The target is a stress-response A/B barrel domain-containing protein from Pseudomonadota: MIRQITLIRFKPKVGTDQIQAMTDGFNGLANIIPTVSRFEFGPDLEIREDTWDYALVIDFPGEEALFAYRDHPTHLSFVDRFMPLIDEVARVQYLVE

The starting binder is a nanobody of 121 residues: QWQLVESGGGLVQAGGSLRLSCTASGFTLSEYLNAWYRQTAGNEREWVAFITKGGSTNYAKSVKGRFTISRDNAKNTVYLQMNSLKPEDTAVYYCATAVEHRRLGLPYLYWGQGTPVTVSS

A model of the two together, with the target as the first chain:
Amino acid sequence: MIRQITLIRFKPKVGTDQIQAMTDGFNGLANIIPTVSRFEFGPDLEIREDTWDYALVIDFPGEEALFAYRDHPTHLSFVDRFMPLIDEVARVQYLVE
Amino acid sequence: QWQLVESGGGLVQAGGSLRLSCTASGFTLSEYLNAWYRQTAGNEREWVAFITKGGSTNYAKSVKGRFTISRDNAKNTVYLQMNSLKPEDTAVYYCATAVEHRRLGLPYLYWGQGTPVTVSS
């Protein structure tokens, strides 16, 4: 499996209602990945000041599933709706068993 | 500079057919994923069909077997052939191209202006 970790930093003035709308959208995205074993997301706890704002963890069965997810129209519509809230994105993808 | 222009919408009776066209200028459609979306009043845009760079096609469940997406690379045009139309297919149809945001590495949609389709009973 391929584990993708995504960290998001929001633009200034992004509020909790907007973040909740994005979280609700993520609940729908898990359904477009065949055989998904991990689809986790949530806002930072704000325990420290030097953290990112939001995290997403997805396990893909393989590279084909990863690209099918990225290019899926439901994911494209999600990104179109929520990309205006996003200032920065960081990613890593690594193998897990 | 980039432009997507839809055409071919109009009024049609249930059971009829329409062919929508979307012509690009300023870029080459076949270098990107191309899609059709539709929107009814008071609702978000919903996906209808897509064609990949490699020419593979996929369809929403509600239109599979009735609609066909295709691309003519020489005309820089993507089509949506809509057969066996139903009143529930009434919507504004949008052409879209998936583009990657360079800084964020996220795919986003570049939209056309839309073409209205009305299917009467």

The site combines a largely helical stretch of the target, R70 to M83, with a strand running from D87 to R91. The nanobody's CDR3 loop reaches across both, while framework and CDR2 residues meet the helical part. Numbering is sequential along each chain and follows no antibody scheme.

All structures and binding outcomes here are computed, not measured. Each step makes replacements in the best design so far, called the reference.

## Step 1: L104E+G105E

Compared with the reference, does L104E+G105E improve binding? No, predicted binding declines sharply. In CDR3, L104 rests against the target's M83, I86, E88 and V89, and the backbones of L104 and G105 hydrogen-bond to the target's R91, with G105 also reaching R70. The variant cannot be placed reliably. Lost nonpolar packing or a crowded backbone could each be responsible.

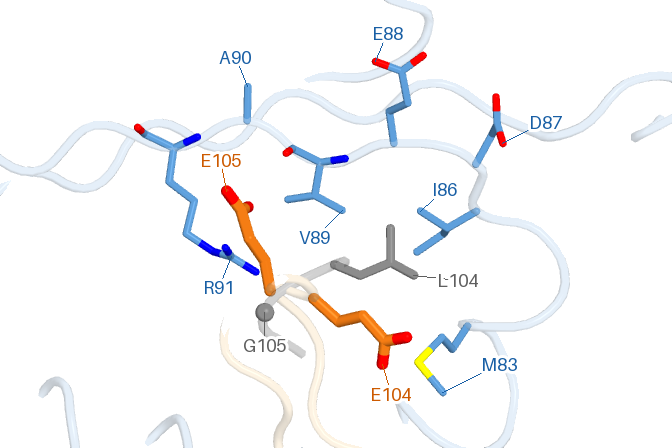
L104E+G105E laid onto the reference pose near target M83, I86, V89 and R91, with old side chains gray, new ones orange and target residues blue. Only one of the repeated predictions is pictured each time, with dashes for its possible hydrogen bonds; a bond that most other predictions lack is treated as absent in the text.

## Step 2: L109M

Is L109M neutral for binding? No, it is predicted to be detrimental. This CDR3 leucine lies against the target's L76 and D80, and with methionine no dependable binding arrangement emerges. Both side chains are nonpolar, which suggests that leucine's branched shape matters too.

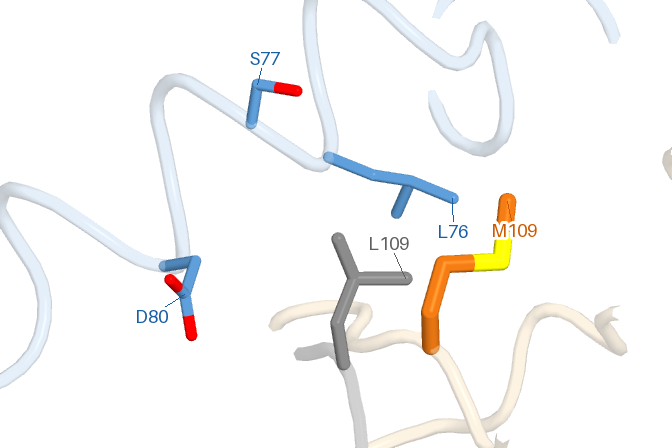
L109M beside target L76, S77 and D80.

## Step 3: Y108L

Is binding diminished in the Y108L variant? No, predicted binding is about the same. Leucine packs against the target's M83 as tyrosine does, and its CDR3 neighbor P107 gains contact with the target's V79. The ring and hydroxyl appear dispensable, but with no clear gain the reference keeps Y108.

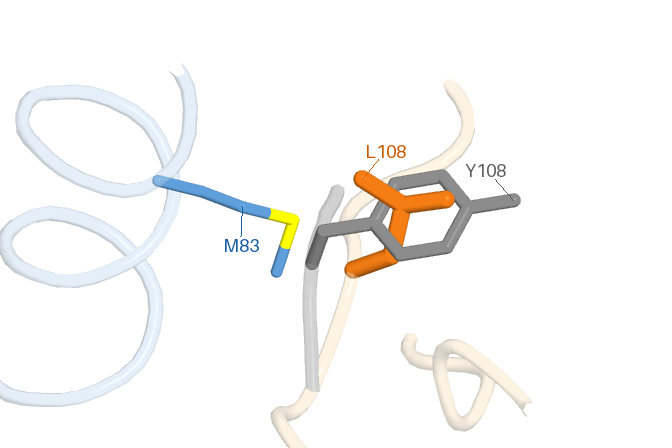
Y108L beside target M83.

## Step 4: L104D

Would L104D hurt how this binder sticks? Yes, it is predicted to hurt badly. Leucine's packing against the target's M83, I86, E88 and V89 gives way to an uncertain complex. Aspartate is short, charged and costly to take out of water, so it probably suits this mostly nonpolar patch poorly, especially with the acidic E88 nearby.

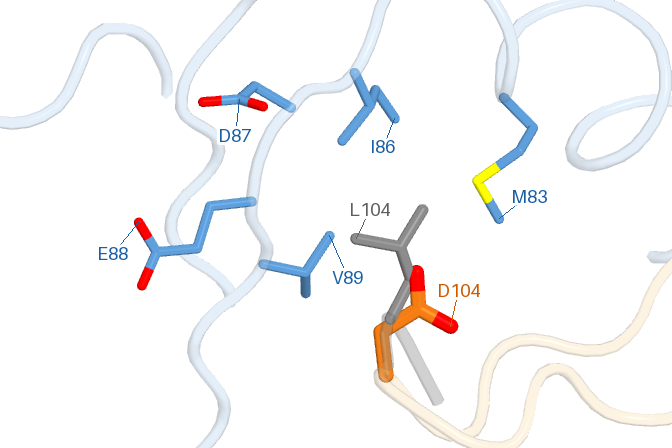
L104D with target M83 and I86 through V89.

## Step 5: E100D

Does the E100D version bind better than the reference? No, modelled binding declines. E100 in CDR3 forms a salt bridge with the target's R70, whereas the variant has no well-defined placement. Aspartate keeps the charge but is one carbon shorter, so it may reach the arginine less easily or alter the shape of the loop.

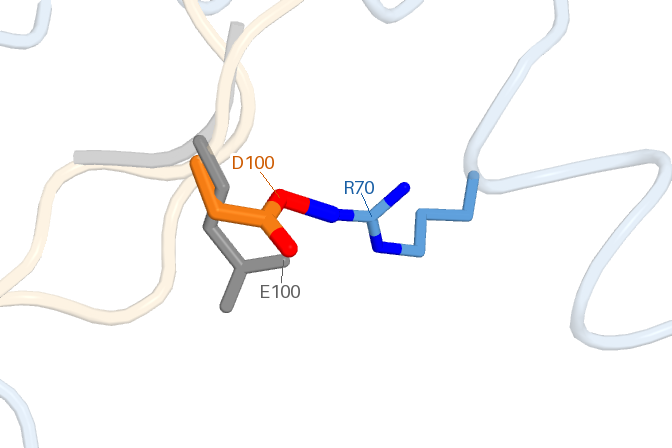
E100D beside target R70.

## Step 6: L106D

As far as binding goes, is L106D a neutral change? No, it is strongly detrimental in the prediction. L106 in CDR3 sits on the target's V79 and M83, and with aspartate the nanobody finds no convincing fit. The likely cost is putting a charge against greasy side chains that cannot compensate for it.

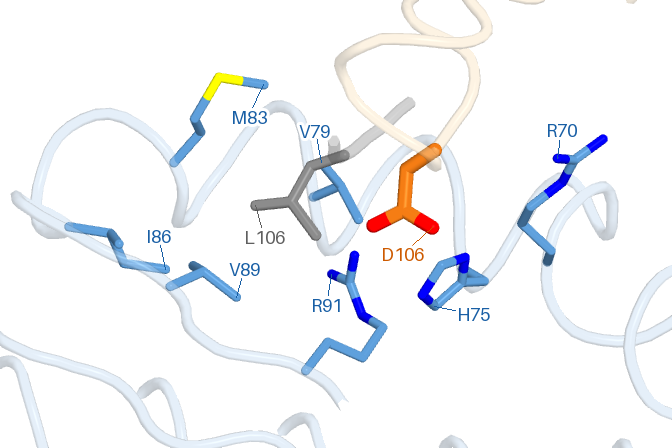
L106D among target residues including R70, V79, M83 and R91.

## Step 7: L104W

Does L104W diminish binding? Yes, predicted binding is diminished, though less severely than with aspartate. Leucine fits between the target's M83 and the neighboring strand, while tryptophan's contacts cannot be assigned with confidence. Its large ring may be too bulky, suggesting that nonpolar character alone is insufficient here.

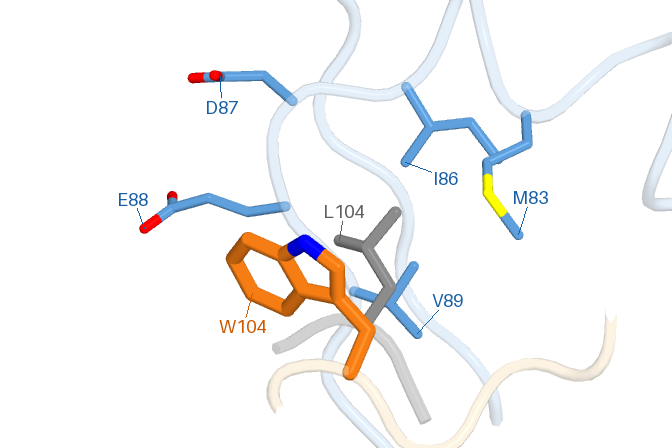
L104W with target M83 and I86 through V89.

## Step 8: H101T+L106I

Would H101T+L106I weaken the binder's hold? Yes, it is expected to weaken it greatly. Both CDR3 residues touch the target's M83 in the reference, and L106 also meets V79. No reliable complex emerges afterward. Threonine and isoleucine both branch close to the backbone and might strain the loop, but their effects cannot be separated.

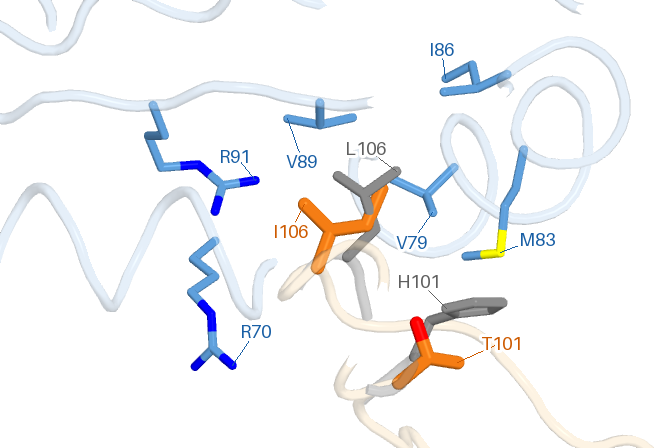
H101T+L106I near target V79, M83, I86 and V89.

## Step 9: P107D+Y108G

Against the reference, does P107D+Y108G improve binding? Yes, predicted binding improves, and both replacements enter the new reference. In CDR3, P107 lies against the target's H75 and L76. D107 instead forms a salt bridge with R70, although it sits near the like charge of the target's D71. G108 gives up tyrosine's packing on M83 and only grazes that residue and D80.

Elsewhere, the binder's E100 loses its bridge to R70, and W111 loses its packing on D80. The binder's Y37 trades a hydrogen bond to S77 for packing on P73 and S77, while W47 gains contact with the target's H72. The new charge pair, a more flexible loop, or both may explain the gain.

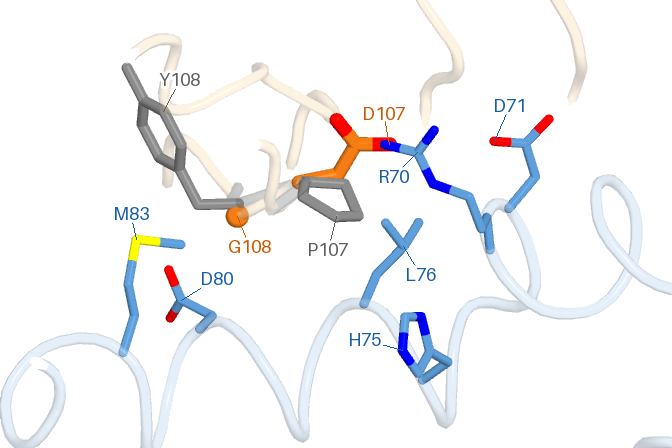
P107D+Y108G with target R70, D71, H75, L76, D80 and M83.

## Step 10: G105S

Is G105S a neutral replacement? No, it is highly detrimental to modelled binding. The backbone of G105 hydrogen-bonds to the target's R91, and serine leaves the nanobody's position unresolved. Glycine fits tight spaces and allows unusual backbone angles, so even a small side chain may disrupt this part of CDR3.

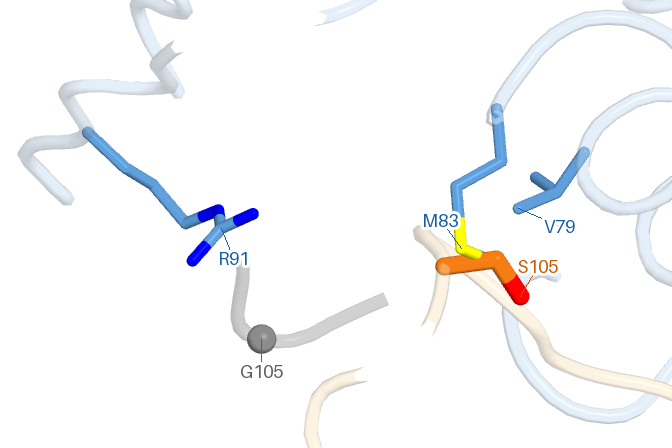
G105S laid onto the reference pose near target V79, M83 and R91.

## Step 11: G54S+H101N

Is binding reduced with G54S+H101N? Yes, it is predicted to be greatly reduced. G54 in CDR2 makes no steady contact with the target, while H101 in CDR3 leans on the target's M83. The variant gives no trustworthy arrangement, and the contacts do not explain so large a loss.

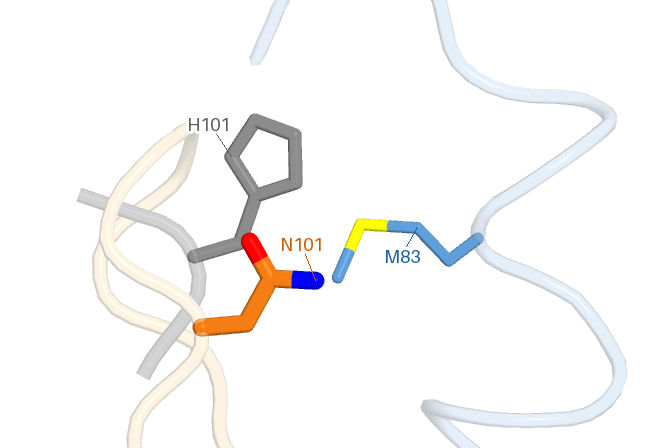
The H101N replacement beside target M83.

## Step 12: R103K+L106T

Would R103K+L106T hurt binding? Yes, the prediction is a severe loss. In CDR3, R103 hydrogen-bonds to the backbone of the target's D87, and L106 covers V79 and M83. The new contacts are uncertain. Lysine may not reproduce arginine's bonding geometry, and threonine offers less nonpolar surface than leucine, so either could contribute.

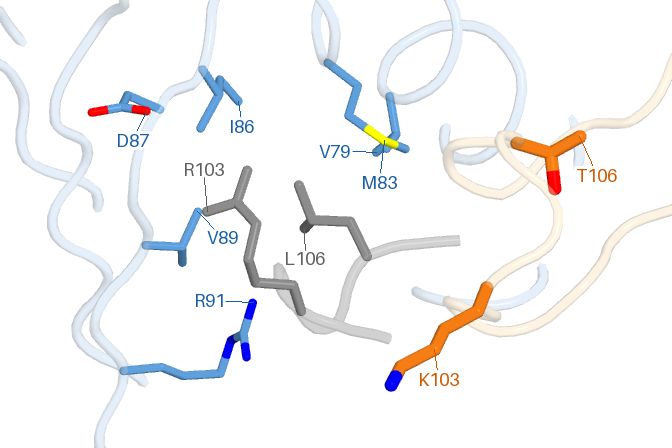
R103K+L106T laid onto the reference pose near target V79, M83 and D87.

## Step 13: F50L+L104I

Does F50L+L104I bind better than the reference? No, computed binding falls steeply. F50 in CDR2 rests on the target's P73, and L104 spans M83 and the strand. The variant does not settle into a clear position. Losing an aromatic ring against proline could matter, as could moving the branch point at 104.

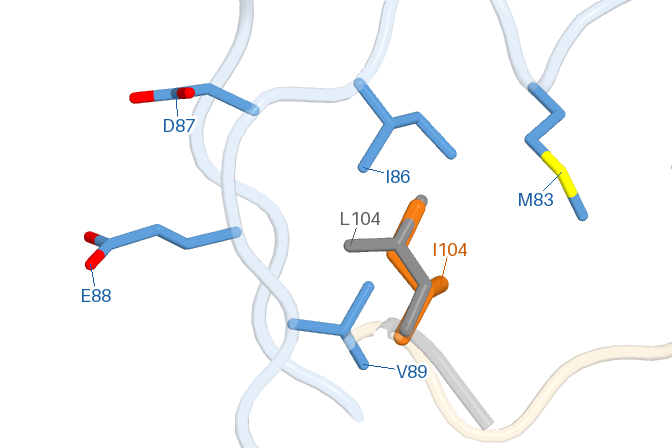
The L104I replacement with target M83 and I86 through V89.

## Step 14: L106F+D107P

Is L106F+D107P neutral for binding? No, it is predicted to be very detrimental. The pair puts a larger ring where leucine meets the target's V79 and M83, and removes the aspartate that pairs with R70. No dependable fit results. Crowding is plausible, as is a cost from restoring proline, now next to the binder's G108.

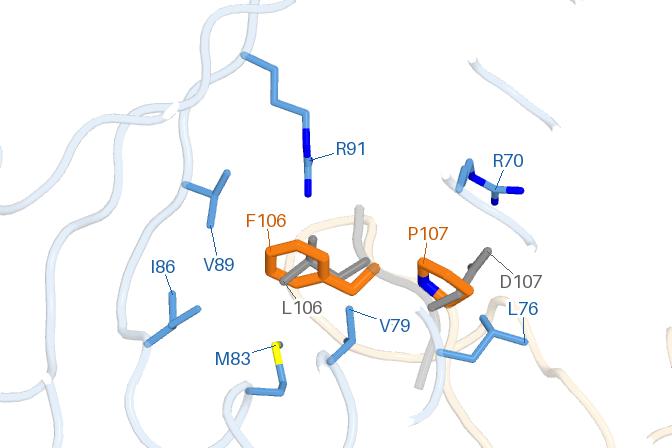
L106F+D107P near target R70, L76, V79 and M83.

## Step 15: L33I+L104G

Is binding diminished in the L33I+L104G variant? Yes, modelled binding is heavily diminished. L33 in CDR1 touches the target's D71 in this reference, and L104 covers the patch around I86 and V89. The variant's placement is unclear. Removing the side chain at 104 probably costs that packing, though L33I may share the blame.

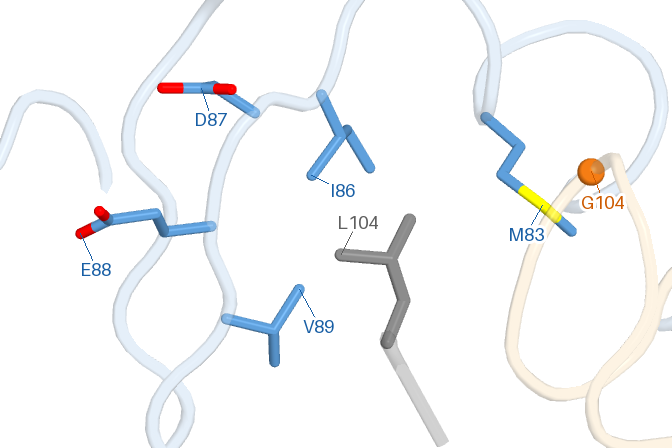
L104G laid onto the reference pose with target M83 and I86 through V89.

## Step 16: G105E+L109I

Would G105E+L109I loosen the binder's grip? Yes, it is expected to loosen it drastically. G105 bonds through its backbone to the target's R91. L109 does likewise to D80 while lying against L76, S77 and D80. Neither new residue can be located reliably. The serine result makes losing glycine a likely cause, without clearing isoleucine.

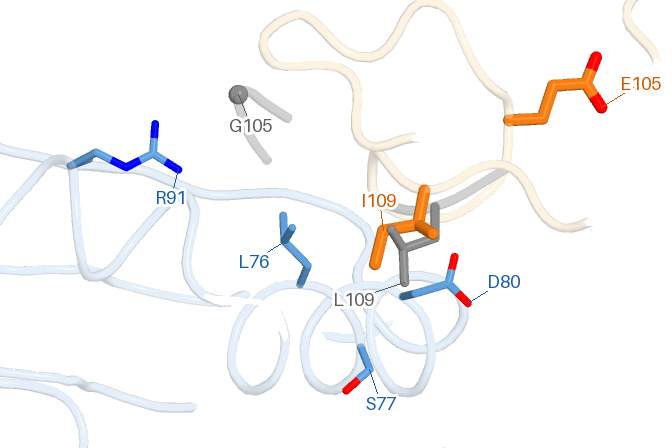
G105E+L109I laid onto the reference pose with target L76, S77, D80 and R91.

## Step 17: H101N

Compared with the reference, does H101N alone improve binding? Yes, predicted binding improves, and this variant becomes the reference. Asparagine packs against the target's M83 just as histidine does, while the binder's L33 loses contact with D71. These contacts do not explain the gain.

Step 11 makes the same replacement in the same background, so its large loss points to G54S, alone or in combination with N101. A residue without steady target contact can apparently still matter, perhaps by shaping its loop.

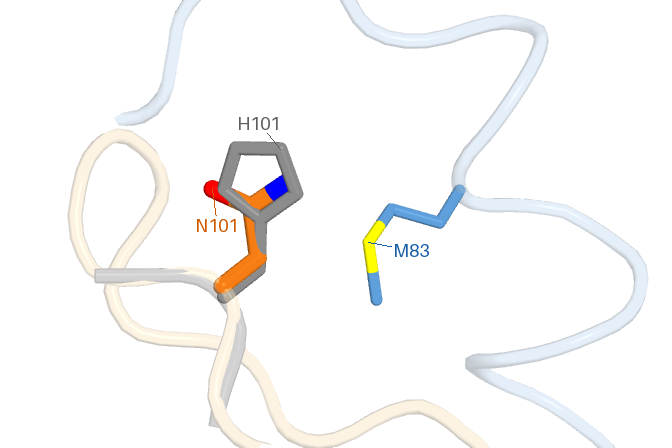
H101N beside target M83.

## Step 18: F50M+L109K

Is F50M+L109K a neutral change? No, it is severely detrimental to predicted binding. Methionine removes the CDR2 ring that meets the target's P73, and lysine puts a charge where leucine lies along L76, S77 and D80. Although lysine could in principle pair with D80, no convincing complex forms. Lost packing at either position may be the reason.

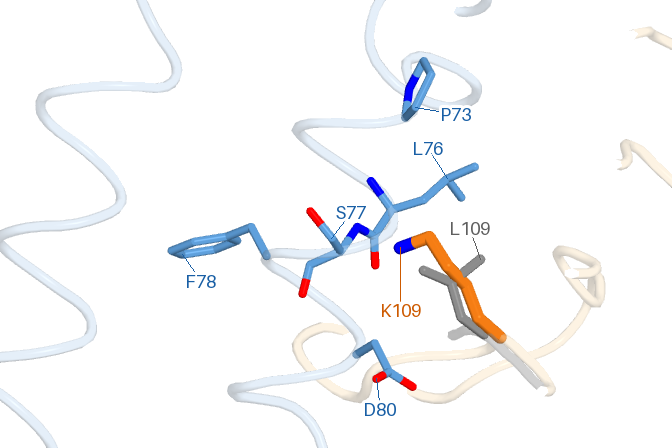
L109K laid onto the reference pose near target P73, L76, S77 and D80.

## What the predictions favor

The best design overall carries P107D+Y108G+H101N: QWQLVESGGGLVQAGGSLRLSCTASGFTLSEYLNAWYRQTAGNEREWVAFITKGGSTNYAKSVKGRFTISRDNAKNTVYLQMNSLKPEDTAVYYCATAVENRRLGLDGLYWGQGTPVTVSS

It is predicted to bind far better than the starting nanobody, with moderate confidence in the modelled interface.

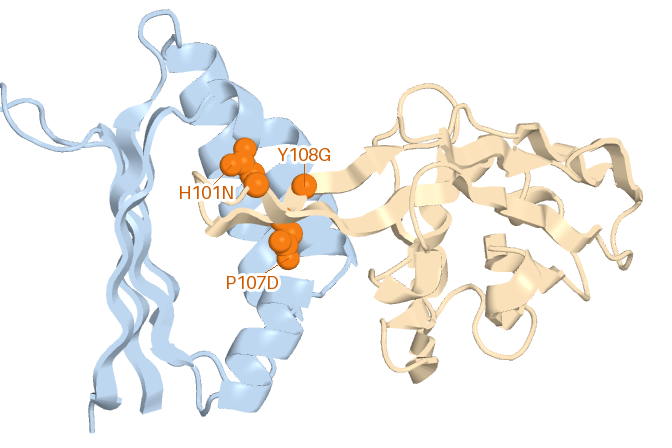
The whole final complex, with the target pale blue, the binder pale orange and the side chains changed by P107D+Y108G+H101N as orange spheres.

The predictions favor a CDR3 that lays leucines along the target: L104 on M83, I86, E88 and V89, L106 on V79 and M83, and L109 on L76, S77 and D80. They favor glycine at 105, whose backbone bonds to the target's R70 and R91 in the final design. Asparagine is preferred to histidine at binder position 101. Aspartate at 107, facing R70, is favored together with glycine at 108, though neither earns the credit alone.

Around this core, the binder's Y37, W47 and F50 gather on the target's P73. The binder's E44 pairs with R81, its W111 bonds to D80, and its R103 bonds to the backbone of D87. No step tests these supporting residues individually.

The changes to avoid, on these predictions, are aspartate at 104 or 106, tryptophan at 104, even a small side chain at 105, and serine at 54 alongside N101. Conservative replacements also call for care, since L109M and E100D each lower predicted binding in the starting design. This target appears to want closely fitted nonpolar side chains at the center of the interface, with charged ones placed where an opposite charge can meet them.